# Designing a minibinder for a Tremellales galactose-binding domain-like protein

The site on this galactose-binding domain-like protein from Tremellales is mostly polar and built largely from loops, with a few aromatic rings and a pair of glycines among its amides, hydroxyls and charges. A binder must compensate for the water it displaces from these groups while fitting an uneven surface. All structures and binding effects here are computed predictions, with no experimental measurement behind them.

Target sequence: MQQSLRNVLPPRTKVSLSGASSSSLRKSLIDSQNETPWTAPSLPASIHLRFSEPTDSATHIALTFQGGFVGTKASLYLASRGQDGRQADQPGLELGGKIYPEDKNKRQIFQIPYLSTTNNTTSLTELKIEFETSSDQYGRITLYSVELLG

Starting binder, 93 residues: EEEEYDAEIPPMTPEMIKEAEKVKKVVFARHPKARELFDRAAETGSRSDYDEAVDELEKAAKKDPSGYSRKKLTRYAGQYWWLQRYLRRKARQ

Predicted complex (target, then binder):
Amino acid sequence: MQQSLRNVLPPRTKVSLSGASSSSLRKSLIDSQNETPWTAPSLPASIHLRFSEPTDSATHIALTFQGGFVGTKASLYLASRGQDGRQADQPGLELGGKIYPEDKNKRQIFQIPYLSTTNNTTSLTELKIEFETSSDQYGRITLYSVELLG
Amino acid sequence: EEEEYDAEIPPMTPEMIKEAEKVKKVVFARHPKARELFDRAAETGSRSDYDEAVDELEKAAKKDPSGYSRKKLTRYAGQYWWLQRYLRRKARQ
């Protein structure tokens, strides 16, 4: 029994990578139909999404790696807007859990652990994914897309 | 600014190249159809071509009882593709 998950990423989300990258590469990584990969040469490797507006419906992420170059352990960092409408007193990213993608050449969907353990609606402003291990012995990661789902 | 996608494939170290060449010689000599598909995927750089090549390699490996595990084949496929992309990038420079 699968729930219907849809793209809830705000438009014009800004993407930063842990290395040199072109603007077109950064934009392509949040396109679920992307055909061209980001290849990170070493660990740690990260992708940082800064939303143009808060989103409060996110529950999952999807990651699509090239098999053989999968980030097999990743930390998810979240930034949130305060629940009472104030700016958060703790600016910046806080650890929202860890995920463990499998070394497979396919799209993989993960619940965001922090969000799955809270009953409160959380308005996210940023998501950063930091890959700590790779299925490649040289620490390479090849990623086609990141999706924010809810 | 700088490099675009594909042209930004990081340089391989001599050790990476040596290992990938060994994979090419040892693994892909036994799977010529899969090799052809990975060569195409390296030429186009497309996800769809890579997916087709992976499917063929997995199919061929099931028929080879003395072959490598699926996990190793997945890794070898990536090493071969990375080498071919790297070499094509160098050839254009």

Each candidate is made from, and compared with, the reference, meaning the best design so far. Residues belong to the binder unless marked as the target's.

## 1. Y5→H + P10→W + Y50→T

With Y5→H + P10→W + Y50→T, predicted binding is much weaker than for the start. Loop residue W10 keeps proline's contacts and adds target F69 and R140, while W82 loses that arginine. On helix 3, Y50 lies against target Q66 and N105 and hydrogen-bonds to the target G67 backbone; the shorter threonine gives up the bond and most of the packing. That loss plausibly matters more than the faint contact lost at position 5.

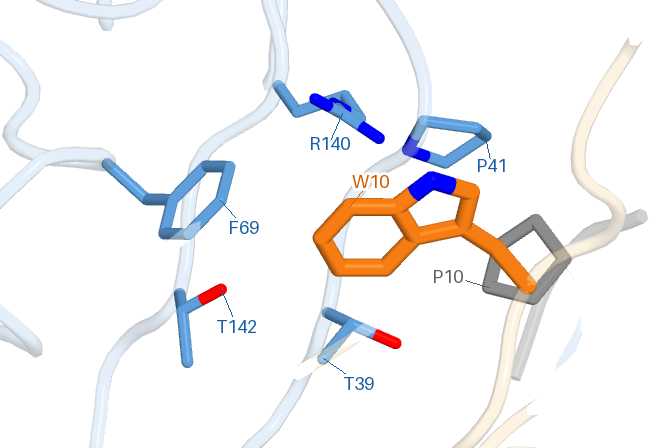
P10→W beside target T39, P41, F69 and R140, with the old side chain gray, the new one orange and target residues blue. Dashes in these pictures mark polar contacts in a single prediction; some don't hold up in repeat predictions, and the text doesn't count them.

## 2. M12→D + M16→E + Q79→R

M12→D + M16→E + Q79→R scores far below the reference, with no reliable binding arrangement. In the reference, M16 on helix 1 rests against target Y138 and R140, while M12 and Q79 only graze the target. Trading that nonpolar surface for a carboxylate may be costly, although three new charges arrive together.

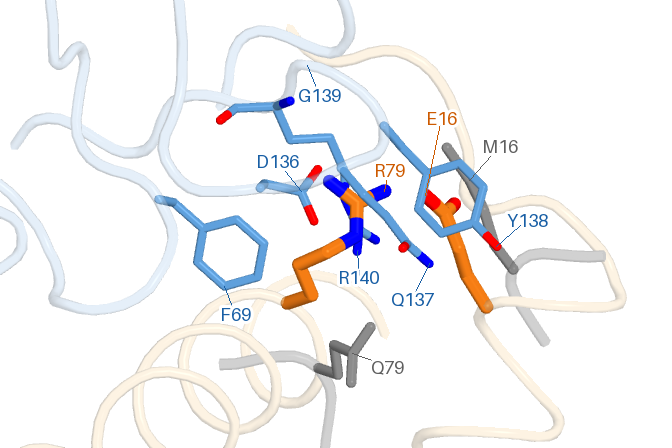
M16→E + Q79→R overlaid on the reference pose, near target F69, Q137, Y138 and R140.

## 3. S46→K + K71→T + G78→A

The modelled interaction gets stronger with S46→K + K71→T + G78→A, and this candidate becomes the reference. On helix 4, A78 settles against target G68 and F69, where glycine made little contact. Its methyl probably fills a small gap and steadies the helix. T71 brushes target D103, which gains a salt bridge from R75, while K46 stays peripheral. No replacement can be credited alone.

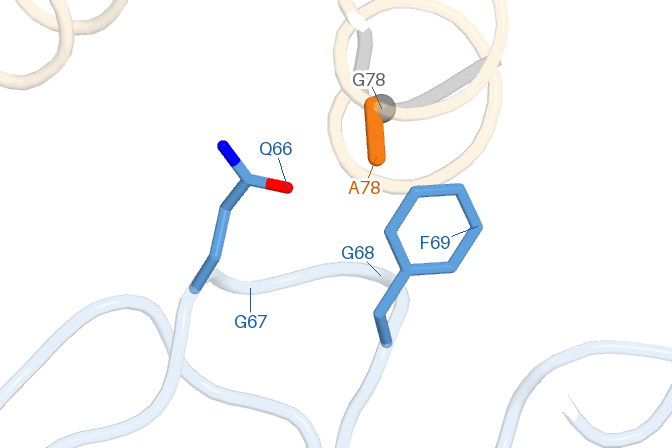
G78→A beside target Q66, G67, G68 and F69.

## 4. E15→V + R47→K + Y50→V

E15→V + R47→K + Y50→V gives a much poorer predicted binder, whose placement is uncertain. In the reference, R47 on helix 3 hydrogen-bonds through its backbone to target E35 and lies against target E35, T64 and Y144. Lysine keeps the charge but lacks the flat guanidinium group, and valine lacks the reach of Y50. Either seems a likelier cause than replacing the marginal E15.

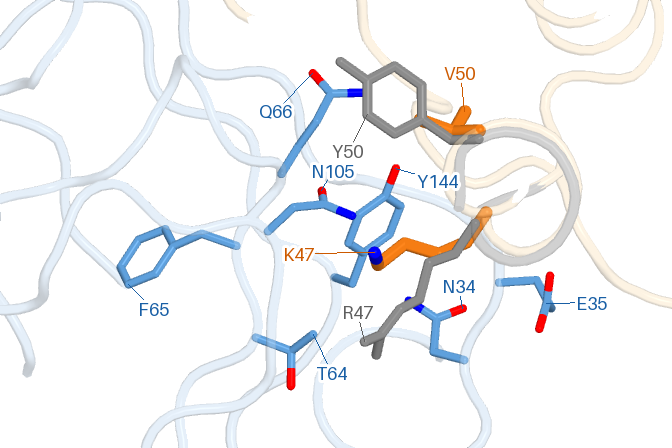
R47→K + Y50→V overlaid on the reference pose, near target E35, Q66, N105 and Y144.

## 5. P10→I + R47→T + R75→E

P10→I + R47→T + R75→E is expected to reduce affinity sharply, and no dependable complex emerges. Threonine is much shorter than R47, and glutamate puts a negative charge where R75 pairs with target D103. Lost packing and repulsion could both contribute, masking any effect of replacing P10 next to target P41.

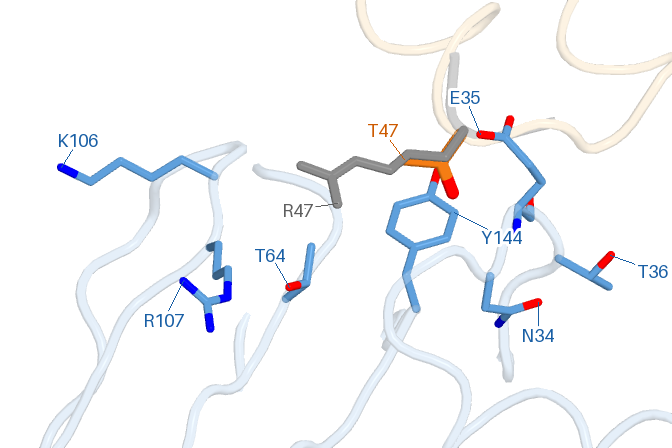
R47→T overlaid on the reference pose, near target E35, T64 and Y144.

## 6. E4→N + S48→G + A78→E

Predicted binding is far weaker after E4→N + S48→G + A78→E, with the docking left unresolved. Glycine removes the S48 hydroxyl that bonds to target E35, and may loosen helix 3. Glutamate brings bulk and charge to alanine's spot against target G68 and F69, probably a poor fit. The contact of E4 with target S22 is also at stake.

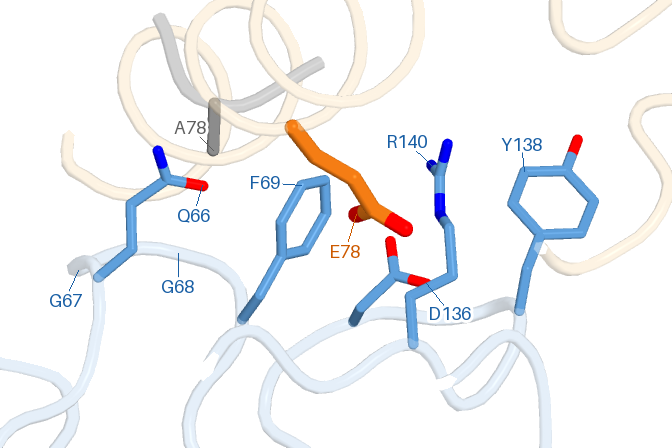
A78→E overlaid on the reference pose, near target G67, G68 and F69.

## 7. E8→R + R47→A + A78→V

The candidate with E8→R + R47→A + A78→V scores far below the reference and cannot be placed reliably. E8 bonds to target T39 through its backbone, which arginine could in principle also do. Suspicion therefore falls on removing most of the R47 side chain and on pushing a branched valine toward target G68 and F69.

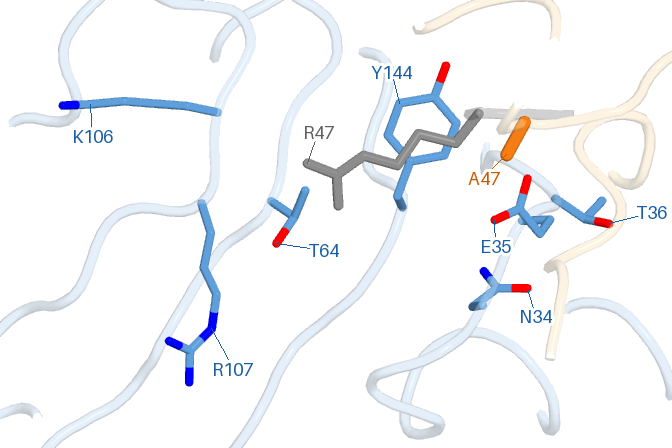
R47→A overlaid on the reference pose, near target E35, T64 and Y144.

## 8. E4→L + D51→S + W81→D

E4→L + D51→S + W81→D leaves predicted binding about the same, so the reference stays. L4 loses contact with target S22, and S51 loses the hydrogen bond to target N105. On helix 4, the packing of W81 against target P37, T39 and Q66 gives way to a hydrogen bond from D81 to that glutamine. Either the new bond compensates, or the lost contacts contribute little.

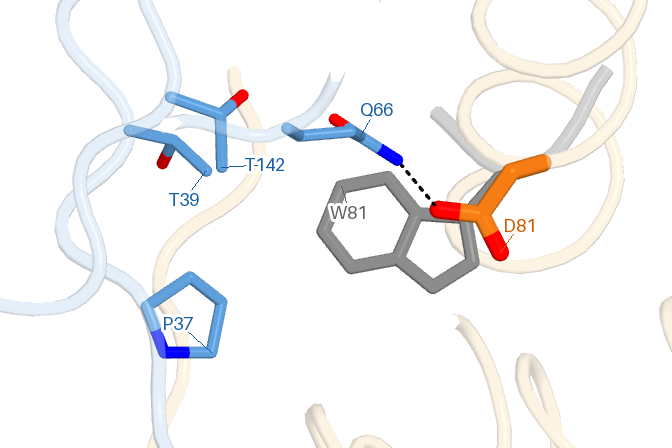
W81→D beside target P37, T39 and Q66.

## 9. E4→A + I9→V + T74→V

E4→A + I9→V + T74→V is expected to enhance affinity, and all three pass into the new reference. Loop residue V9 sits against target T39, which isoleucine only skimmed, while A4 lets go of target S22. V74 covers target G67 as threonine did, perhaps more cheaply with no hydroxyl to strip of water. Elsewhere, Y50 regains its bond to the target G67 backbone and T71 closes on target D103. The individual contributions are not separated.

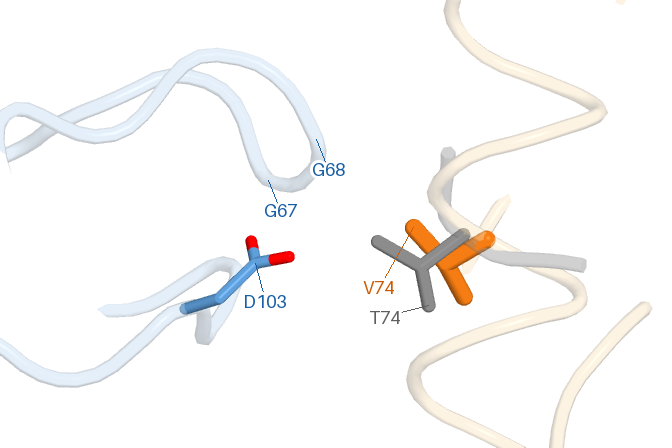
T74→V beside target G67, G68 and D103.

## 10. E19→D + Q79→P + W82→M

With E19→D + Q79→P + W82→M, the modelled interaction gets weaker. M82 keeps tryptophan's contacts with target T39 and F69 but misses target R140, which M16 also loses. Proline may additionally strain helix 4. New hydrogen bonds, from D19 to target Q137 and Y138 and from E15 to target Y138, apparently fail to compensate.

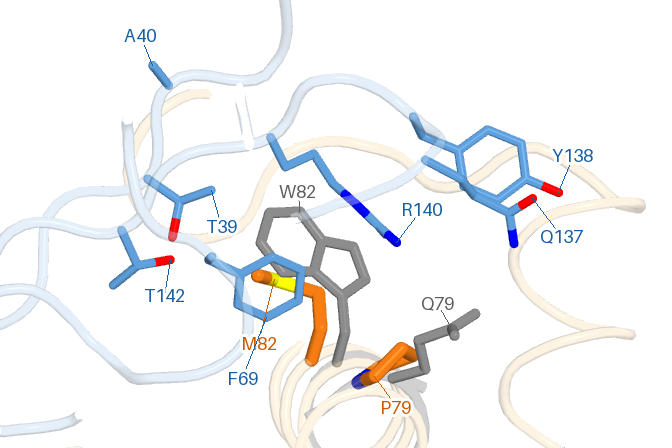
W82→M + Q79→P beside target T39, F69, Y138 and R140.

## 11. V9→S + M16→W + W82→V

A much poorer predicted binder results from V9→S + M16→W + W82→V. S9 no longer rests on target T39, W16 retains only target Y138, and V82 only target F69. The binder shifts, and R47 trades bonds to the backbone of target S32, N34 and E35 for others at target F65 and N105. Packing around target T39 and R140 may thus help set the binder's position.

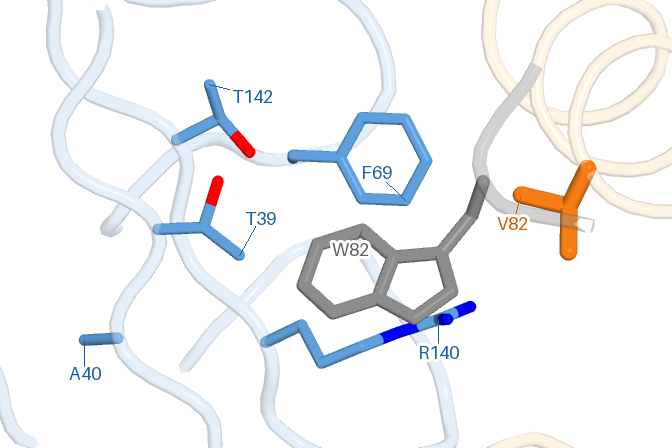
W82→V beside target T39, F69 and R140.

## 12. E2→D + E3→R + P10→D

E2→D + E3→R + P10→D scores about level with the reference and is not carried forward. Positions 2 and 3 have no lasting target contact before or after. D10 only grazes target P41, suggesting that proline's closer packing there is dispensable.

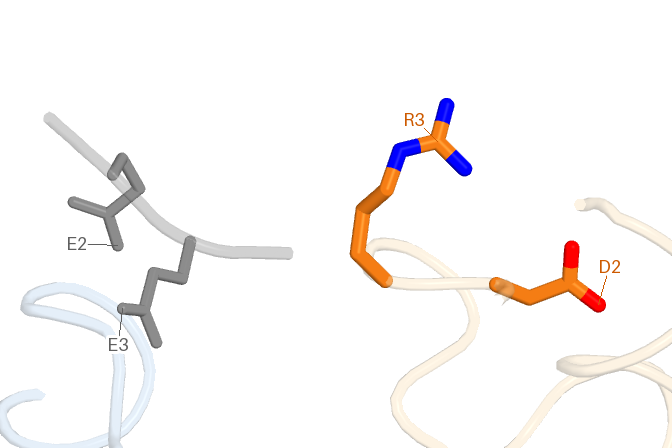
E2→D + E3→R with the old binder overlaid on the new pose and no target residue near enough to draw.

## 13. E3→R + R47→Q + R75→D

Predicted binding becomes far weaker with E3→R + R47→Q + R75→D, and no trustworthy arrangement is found. In the current reference, R47 also hydrogen-bonds to the backbone of target S32 and N34, a network that the shorter, neutral glutamine is unlikely to reproduce. D75 would face the like charge of target D103. Since E3→R was tolerated in candidate 12, the two lost arginines are the main suspects.

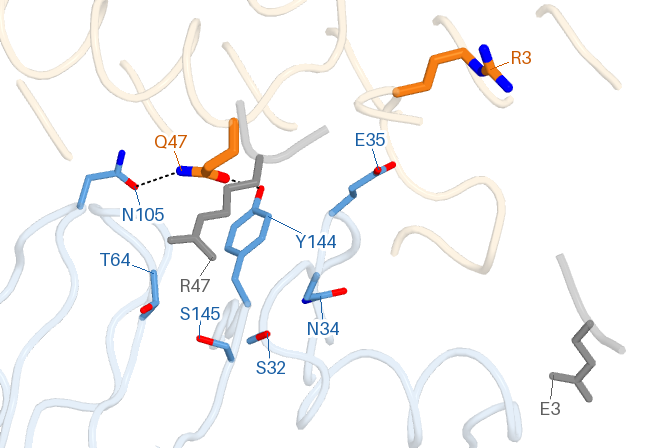
R47→Q + E3→R, shown with target S32, N34, E35 and Y144.

## 14. E2→D + E3→S + Y50→R

E2→D + E3→S + Y50→R is expected to reduce affinity greatly, leaving the complex poorly defined. Positions 2 and 3 do not engage the target in the reference, which points to Y50. Arginine has ample length but probably cannot mimic the ring against target Q66 and N105.

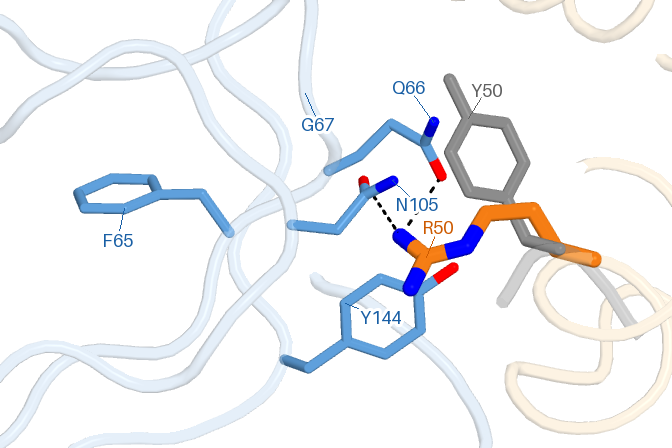
Y50→R beside target Q66, G67 and N105.

## 15. D6→E + V54→D + W81→R

The modelled interaction gets much weaker after D6→E + V54→D + W81→R. On helix 3, D54 keeps valine's contact with target N105 and adds a hydrogen bond, but R81 leaves target Q66 and the binder shifts. Y50 and D51 lose their hydrogen bonds, and M16 loses target R140. Position 6 remains out of contact, so the new charge at 54 or 81 is the likelier cause.

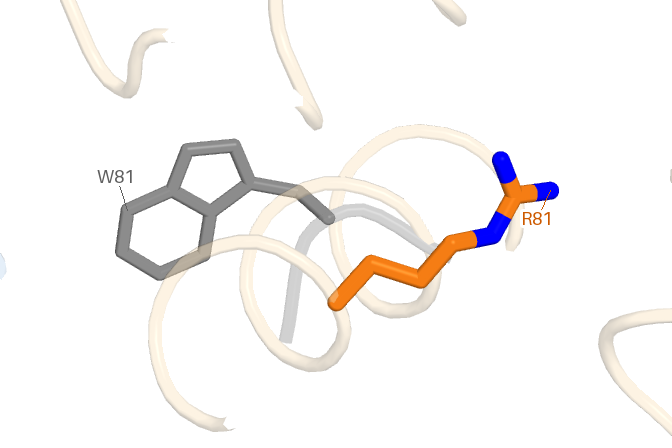
W81→R with the old binder overlaid on the new pose and no target residue near enough to draw.

## 16. M12→L + D51→P + A78→F

M12→L + D51→P + A78→F scores far below the reference, without a credible docking. Proline cannot make the D51 side-chain bond to target N105 and may distort helix 3, while phenylalanine probably crowds target G68 and F69. M12, only faintly in contact with target R140, seems less important.

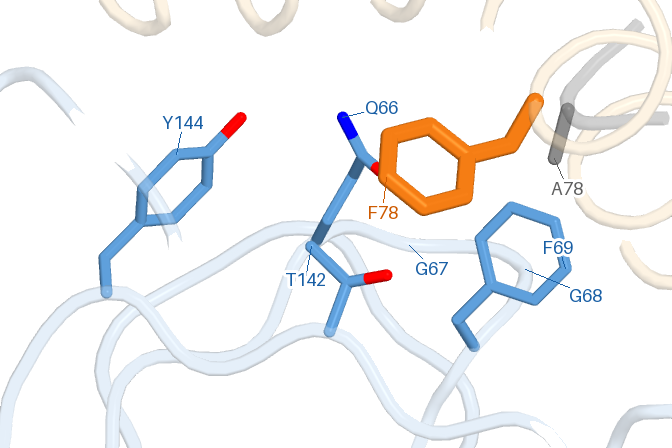
A78→F overlaid on the reference pose, near target Q66, G68 and F69.

## 17. G45→R + V54→A + A78→V

G45→R + V54→A + A78→V makes a far poorer predicted binder with no settled placement. Valine again replaces the alanine facing target G68 and F69, consistent with a size limit. However, A54 also offers less surface to target N105, and R45 adds bulk to a loop skirting target E35, T36 and P37.

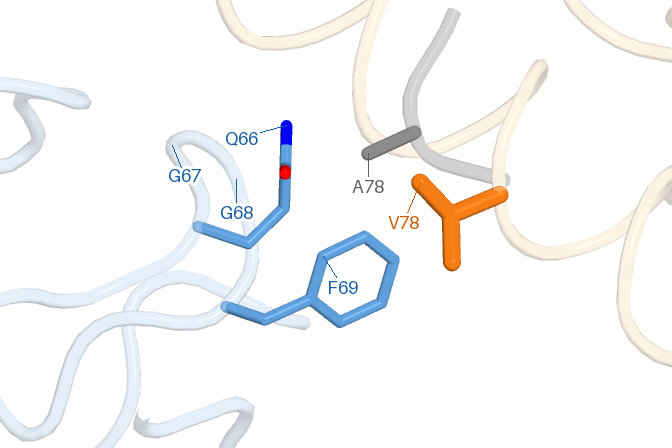
A78→V beside target Q66, G67, G68 and F69.

## 18. E3→Q + D6→I + V54→E

For E3→Q + D6→I + V54→E, predicted binding is much weaker. Positions 3 and 6 stay clear of the target, and E54 still meets target N105. R47 exchanges its bond to target S32 for one to target N105, and T71 leaves target D103. These modest changes do not explain so large a drop, though partly burying a charge at 54 might.

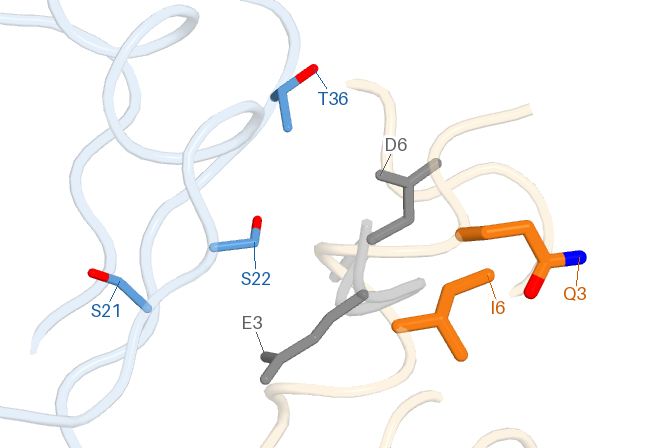
D6→I + E3→Q, shown with target S21, S22 and T36.

## The final design and what this target favors

Candidate 9 is the best overall, carrying E4→A + I9→V + S46→K + K71→T + T74→V + G78→A. It scores far above the start, and its interface is modelled with confidence.

Final sequence: EEEAYDAEVPPMTPEMIKEAEKVKKVVFARHPKARELFDRAAETGKRSDYDEAVDELEKAAKKDPSGYSRTKLVRYAAQYWWLQRYLRRKARQ

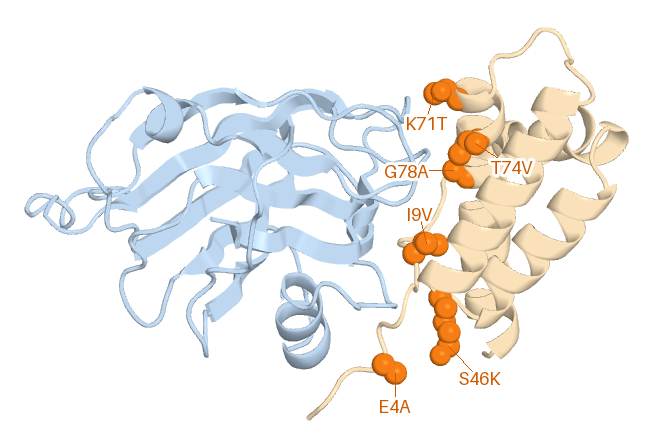
The final complex, with the target pale blue, the binder pale orange and side chains that differ from the start as orange spheres.

Because replacements come in groups, preferences at single positions remain inferences. On helix 3, the predictions favor arginine at 47 for the backbone around target S32 to E35, a hydroxyl at 48 for target E35, tyrosine at 50 for target Q66, G67 and N105, and nonpolar valine at 54. On helix 4, they favor valine at 74 and a small alanine at 78 against target G67 to F69, with T71 and a positive R75 at target D103. A broad W82 and nonpolar V9 and M16 together cover target T39, F69, Y138 and R140.

The first few residues and positions 10, 51 and 81 accept some change. The predictions argue against replacing R47 or Y50, placing acids at 16, 54 or 75, exceeding alanine's size at 78, shrinking W82, or putting proline into the contacting helices.